# Reading the interface between a nanobody and a DUF1036 protein

The starting design is a 125-residue nanobody modelled against a DUF1036 domain-containing protein from Actinomycetes.

Target: MGLYFQNSTSGTVWVAYAYSNSDCSSEGDPWSKKGWFQVAPSTEVKVRSGPVNGAKYFFFAENQDRSRSWSGEFTTQLPDRAFDWCWTTGSSDSRLLGMRKIIAPVTSIDHTINLT

Starting nanobody: EVQLLESGGGLVQPGGSLRLSCAASGRTFSIRHMGWFRQAPGKGREFVATISLSTGATYYGDSVKGRFTISRDNSKNTAYLQMNSLRAEDTAVYYCAAYVGGNGNLREPDTFNYWGQGTQVTVSS

Backbone model:
Amino acid sequence: MGLYFQNSTSGTVWVAYAYSNSDCSSEGDPWSKKGWFQVAPSTEVKVRSGPVNGAKYFFFAENQDRSRSWSGEFTTQLPDRAFDWCWTTGSSDSRLLGMRKIIAPVTSIDHTINLT
Amino acid sequence: EVQLLESGGGLVQPGGSLRLSCAASGRTFSIRHMGWFRQAPGKGREFVATISLSTGATYYGDSVKGRFTISRDNSKNTAYLQMNSLRAEDTAVYYCAAYVGGNGNLREPDTFNYWGQGTQVTVSS
Repeated sequence: MGLYFQNSTSGTVWVAYAYSNSDCSSEGDPWSKKGWFQVAPSTEVKVRSGPVNGAKYFFFAENQDRSRSWSGEFTTQLPDRAFDWCWTTGSSDSRLLGMRKIIAPVTSIDHTINLT
Repeated sequence: EVQLLESGGGLVQPGGSLRLSCAASGRTFSIRHMGWFRQAPGKGREFVATISLSTGATYYGDSVKGRFTISRDNSKNTAYLQMNSLRAEDTAVYYCAAYVGGNGNLREPDTFNYWGQGTQVTVSS
């Protein structure tokens, strides 16, 4: 059970993801963002445990030299270090990057994003 | 507990084809990847191919890429290995393996939790 990332590319990919968190409501947005998860070539990493049926997430990923990224329209600040922040949190060392929306199927207890 | 049962091994001529099957039983809902490794006498287990049961992503060893194709049928909890253009150096015992998740390198035998008994493939003129 959980949210997984598979890396089918030839290089290491770094992943950040966002999840619903009501503790962040007082910050103006009930979402948290967390990174970075290292996903080596030909590996799989579980970033979140537990059933994901019908849940919504966001993610951003990039390769080691940042020549390639997996992104989307939902922008937020992401730092060049490990973090576990509310969605609205930022820092002077952050980049403004777009996350891609994920909706896990209601019929499945896990969900997998294959980075190609 | 997961049990893996290989079938489809045998004797085949060089240049021929063979299709291996691996049927999984038991707690099959936990399986995330199925794969094939092979072992020739006096050698360690060599990576052949792996397939993700969730995404269909495939990974191949360099010696078989372009000749072998791994596939799956999730409704039957079965992985298949189509082996084409067989050569004498493909002679080995072929083992099915299953990986139940967490984190892991899908080319490494130590990553895999469950193993079949093996099926002999012999390529001989």

All structures and binding effects here are computed, and none is measured. Numbering is sequential along each chain, not by an antibody scheme.

The nanobody sits mainly on β-strands. Its CDR3 runs along target S42 to K46, making backbone hydrogen bonds. CDR2 meets target Q6, S8, T112 and N114, while R32 in CDR1 forms salt bridges with target E44 and D110. Each variant is built on, and compared with, the parent sequence, meaning the best design so far.

## 1. G102N/G104L

In CDR3, G102 grazes target Y4, E44 and K46, and G104 hydrogen-bonds to target E44, backbone to backbone. Within the binder, G102N/G104L greatly decreases predicted affinity, leaving no reliable pose. Glycine permits tight spacing and unusual backbone angles, which either position may need.

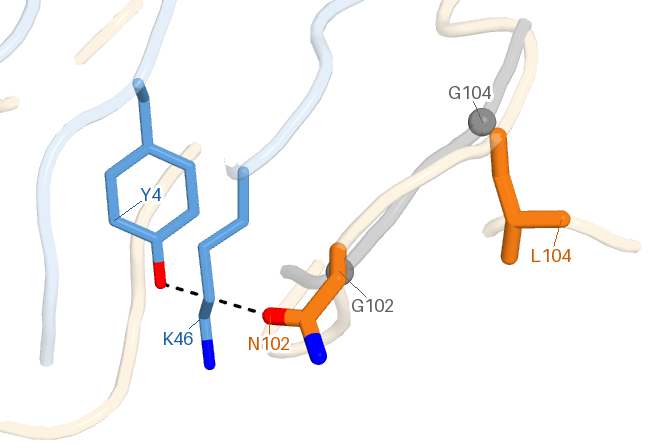
G102N/G104L beside target Y4 and K46, with old side chains gray, new ones orange and target residues blue. Only one of the repeated predictions is pictured each time, with dashes for its possible hydrogen bonds; the description keeps to bonds found in a majority of the models.

## 2. N103R/R107Y

In CDR3, N103 rests on target V45 and hydrogen-bonds to the target K46 backbone, while R107 lies against target S42 and hydrogen-bonds to it. My guess, from the model, is that N103R/R107Y weakens binding severely. No placement is trustworthy. Both replacements disturb polar contacts, and their effects cannot be separated here.

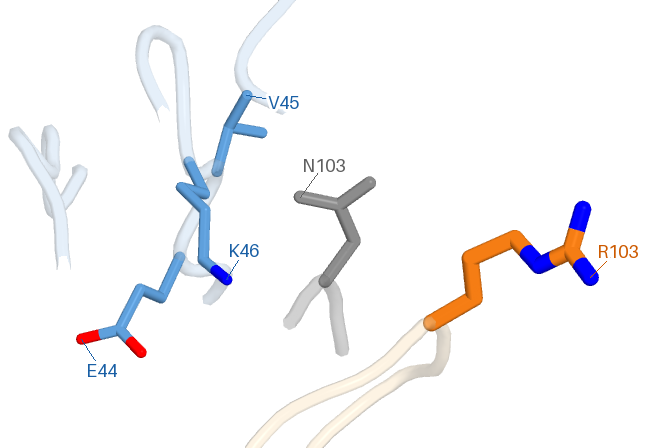
N103R, overlaid on the parent's pose, with target E44, V45 and K46.

## 3. S52R

S52 in CDR2 hydrogen-bonds to target Q6. Introduced into the binder, S52R gives a badly compromised predicted affinity. The pose becomes uncertain, probably because arginine is too long for a site that suits serine.

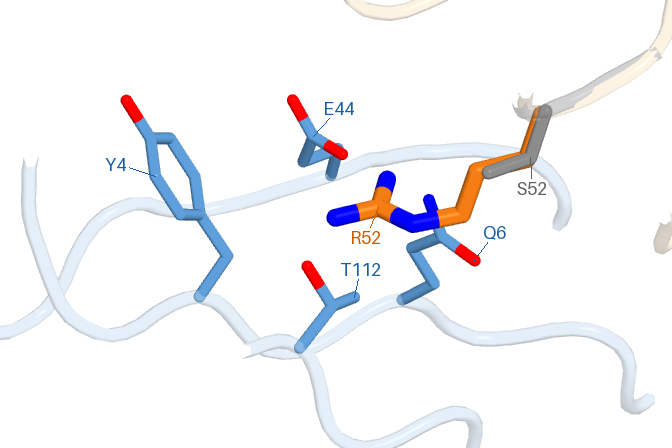
S52R, overlaid on the parent's pose, with target Y4, Q6, E44 and T112.

## 4. L106Q

L106 in CDR3 leans on target S42, and their backbones hydrogen-bond. After L106Q, the binder is expected to show a large loss in affinity, with no dependable pose. Glutamine could make the same backbone bond, so leucine's nonpolar side chain probably matters too.

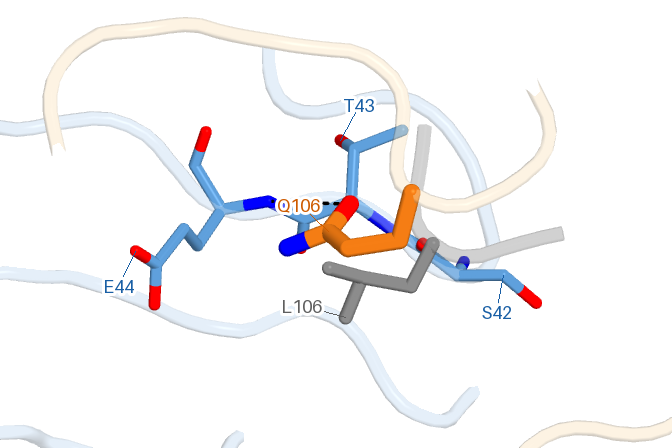
L106Q with target S42, T43 and E44.

## 5. S54G/G104D

S54 in CDR2 hydrogen-bonds to target T112, and G104 pairs with the target E44 backbone. Predicted binding after S54G/G104D deteriorates sharply, and the model cannot place the nanobody with confidence. Losing the serine hydroxyl may contribute, but both variants that give position 104 a side chain fare badly, hinting that it needs glycine.

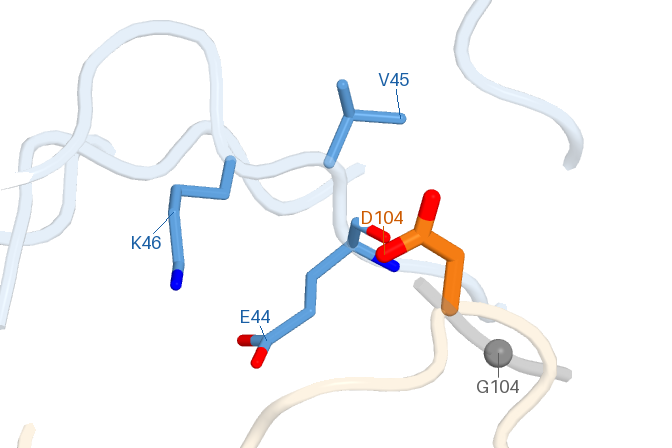
G104D with target E44, V45 and K46.

## 6. H33Y/R107H

H33 in CDR1 hydrogen-bonds to target Q6 and E44, and R107 to target S42. Within the binder, H33Y/R107H strongly decreases computed affinity. No clear pose emerges. Tyrosine may crowd the histidine site, or the shorter residue at 107 may fail to reach its partner.

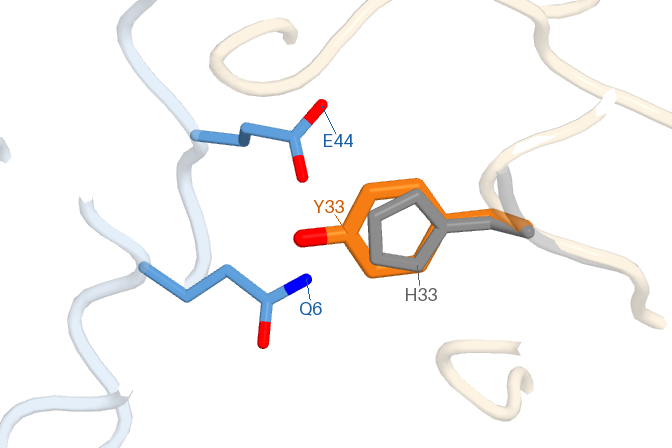
H33Y, overlaid on the parent's pose, with target Q6 and E44.

## 7. N103V

This replacement acts on N103 alone, the neighbor of target V45 and hydrogen-bond partner of the target K46 backbone. I expect N103V to weaken binding greatly, and its pose is unresolved. Valine has no polar side-chain group, and arginine has very different reach, so the site seems to favor a short amide.

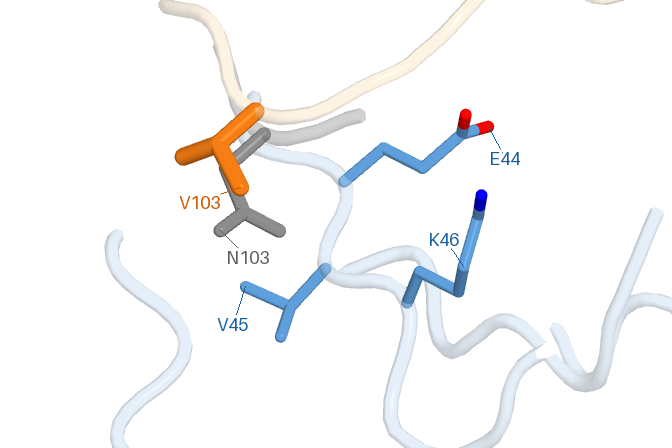
N103V with target E44, V45 and K46.

## 8. S52E

We return to S52 and its hydrogen bond to target Q6. Introduced into the binder, S52E gives a predicted affinity that is heavily compromised, again without a credible pose. Since long side chains of either charge fare badly, limited room is a likely cause.

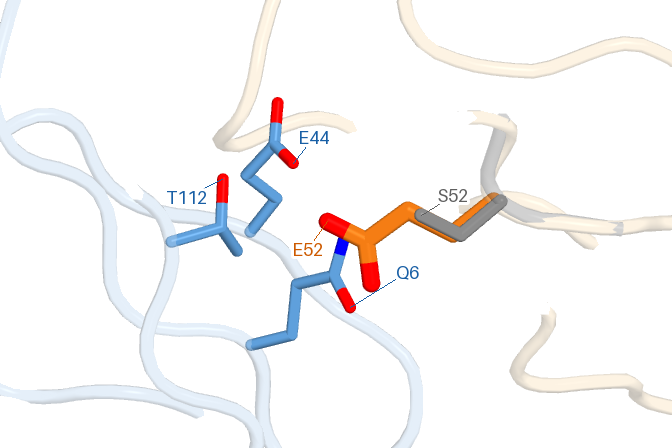
S52E, overlaid on the parent's pose, with target Q6, E44 and T112.

## 9. S54R

S54, which hydrogen-bonds to target T112, now changes alone. After S54R, the binder shows a predicted gain in affinity over the parent sequence. R54 trades that bond for a salt bridge with target D110, and pairing a long cation with this acid probably explains the gain. S54R joins the parent sequence.

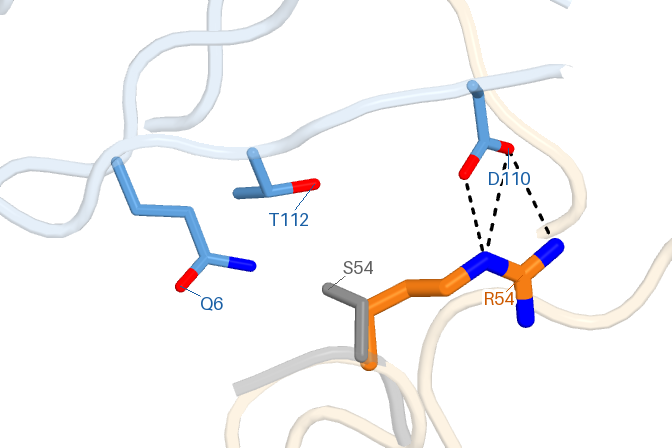
S54R with target Q6, D110 and T112.

## 10. R107Y

R107 both contacts and hydrogen-bonds to target S42. Modelled binding after R107Y deteriorates. Y107 still lies against the serine but loses the hydrogen bond, suggesting that packing alone is a poor substitute.

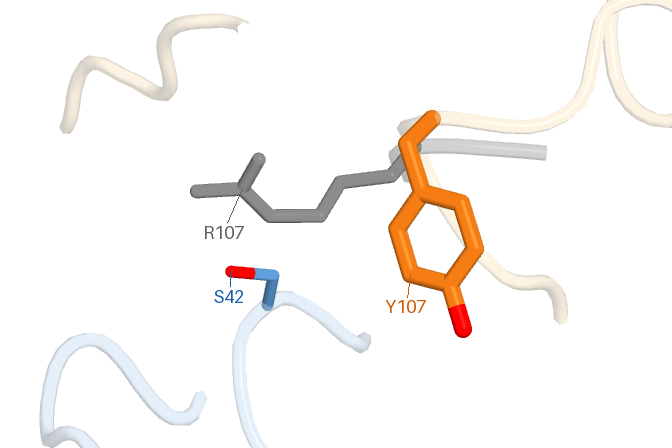
R107Y with target S42.

## 11. R32S/R54F

R32 rests on target Y4, hydrogen-bonds to target T112 and forms salt bridges with target E44 and D110, the last also being R54's partner. Within the binder, R32S/R54F decreases predicted affinity drastically. No convincing pose remains, plausibly because neither new residue can balance the target's acids.

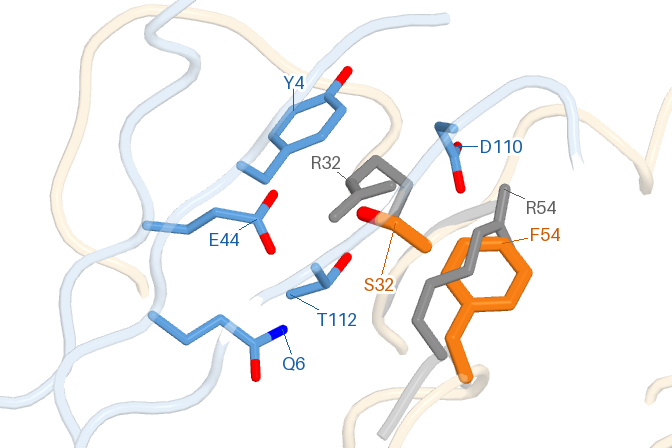
R32S/R54F, overlaid on the parent's pose, with target Y4, Q6, E44, D110 and T112.

## 12. A57Q/V100E

A57 in CDR2 only brushes target Q6, S8 and N114, and V100 in CDR3 has no persistent target contact. My prediction is that A57Q/V100E strengthens binding. Q57 settles against target S8 and N114, hydrogen-bonding to the latter, while E100 makes no lasting contact. The G102 backbone gains a hydrogen bond to target E44, and H33 loses its bond to target Q6. Either the new amide or an indirect effect on CDR3 could be responsible. Both replacements enter the parent sequence.

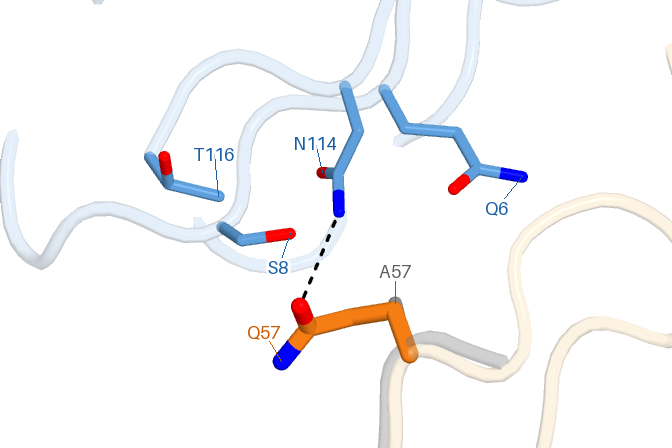
A57Q with target Q6, S8, N114 and T116.

## 13. R54H/Q57N

R54 pairs with target D110, and Q57 engages target S8 and N114. Introduced into the binder, R54H/Q57N gives a severely compromised computed affinity. H54 hardly reaches the aspartate, although N57 hydrogen-bonds to target Q6, S8 and N114. Binder Y59 gains a bond to target Q6 as binder T55 loses its own. The missing salt bridge may outweigh the new hydrogen bonds, though neither replacement is tested alone.

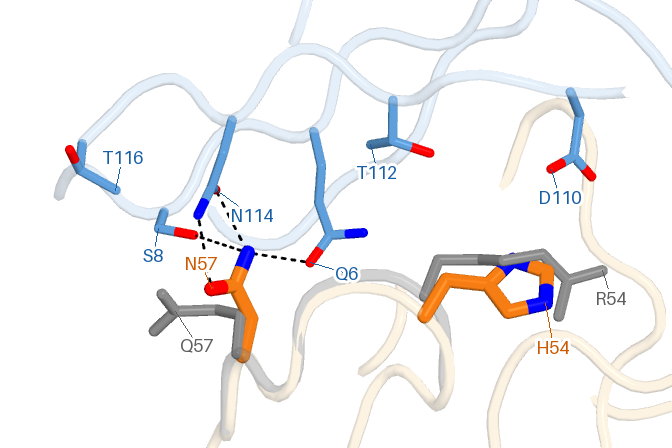
R54H/Q57N with target Q6, S8, D110, T112, N114 and T116.

## 14. Q57A/Y99W

Q57 contacts target S8 and hydrogen-bonds to target N114, while Y99 in CDR3 skims target E44. After Q57A/Y99W, the binder is predicted to gain affinity over the parent sequence. A57 returns to glancing contact, W99 packs against target E44, and binder N105 gains contact with target T43. The larger ring may fill space better, though its effect is not isolated, and glutamine at 57 appears dispensable. Both replacements are carried forward.

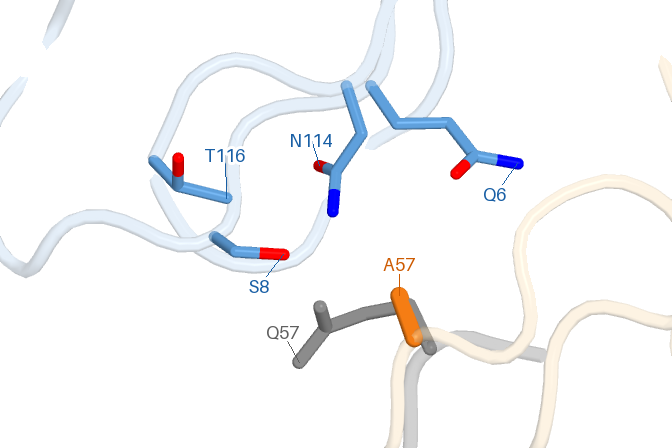
Q57A with target Q6, S8, N114 and T116.

## 15. S52T/G101S

S52 hydrogen-bonds to target Q6, and G101 in CDR3 lightly touches target Y4 and E44. Predicted binding after S52T/G101S deteriorates steeply. T52 keeps the bond and presses on target Q6, S101 contacts and hydrogen-bonds to target Y4, and binder Y59 and L106 also engage target Q6. However, binder T55 loses its hold on target Q6 and N114, and binder H33 its packing against target E44. Even slight added bulk at either position may displace neighbors.

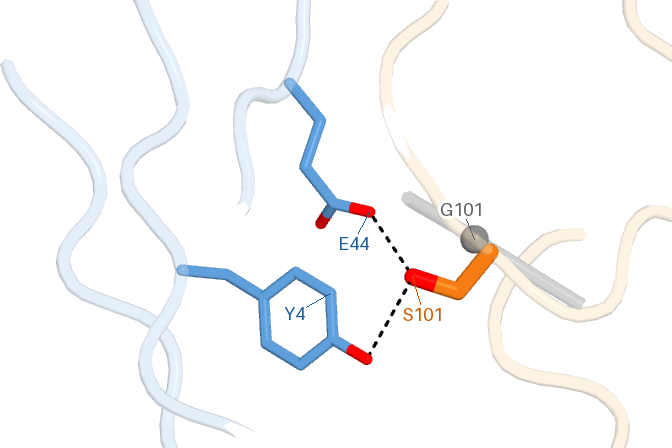
G101S with target Y4 and E44.

## 16. L106P

L106 meets target S42 through packing and a backbone hydrogen bond. Within the binder, L106P greatly decreases modelled affinity. P106 lies against target S42 and T43, but the backbone bond disappears, as does the bond from binder S52 to target Q6. Proline lacks a backbone NH, so it probably interrupts the pairing.

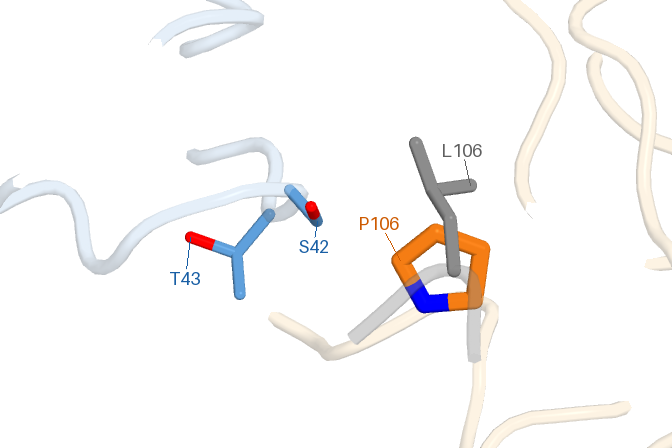
L106P with target S42 and T43.

## 17. N105P

N105 in CDR3 rests against target T43. My guess, following the prediction, is that N105P weakens binding. P105 makes only faint contact with target S42 and T43, so lost packing or a constrained backbone may be the cost.

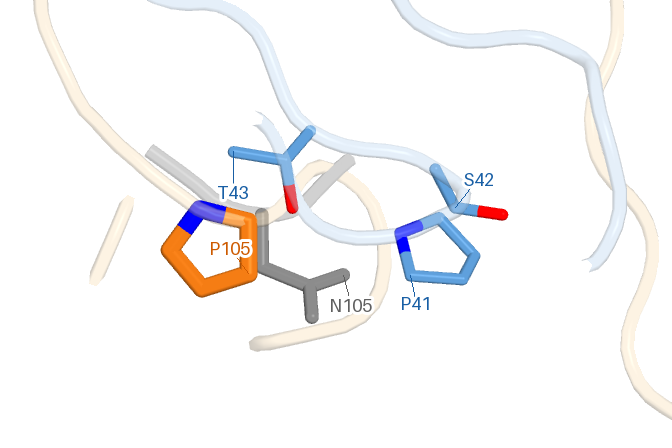
N105P with target P41, S42 and T43.

## What this target wants from a binder

The best design is variant 14, carrying S54R/Y99W/V100E, with alanine restored at 57. Its predicted binding is far better than the start's, and its interface is modelled with confidence.

Final nanobody: EVQLLESGGGLVQPGGSLRLSCAASGRTFSIRHMGWFRQAPGKGREFVATISLRTGATYYGDSVKGRFTISRDNSKNTAYLQMNSLRAEDTAVYYCAAWEGGNGNLREPDTFNYWGQGTQVTVSS

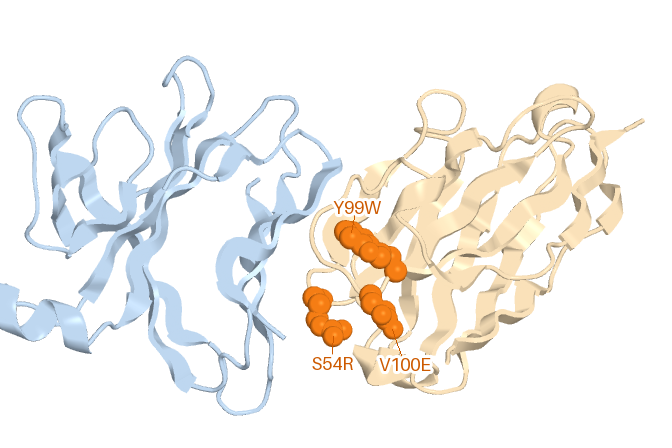
The final complex, with the target pale blue, the binder pale orange and side chains that differ from the start as orange spheres.

The predictions favor positive charge facing target E44 and D110, supplied by binder R32 and R54. Around target Q6, they favor compact polar residues, especially binder S52 with T55 nearby. Binder H33 and W99 lie against target E44, and binder Y59 hydrogen-bonds to target S8. Binder E100 is retained without a demonstrated role.

Along target S42 to K46, the predictions favor a CDR3 that preserves backbone pairing: glycines at 101, 102 and 104, asparagines at 103 and 105, leucine at 106 and a hydrogen-bonding arginine at 107. The glycines change only in paired replacements, so their individual importance is less certain.

The predictions argue against bulk at binder position 52, proline at 105 or 106, and stripping charge from the arginines that face the target's acids. Added contacts are not enough when they come at the expense of these features.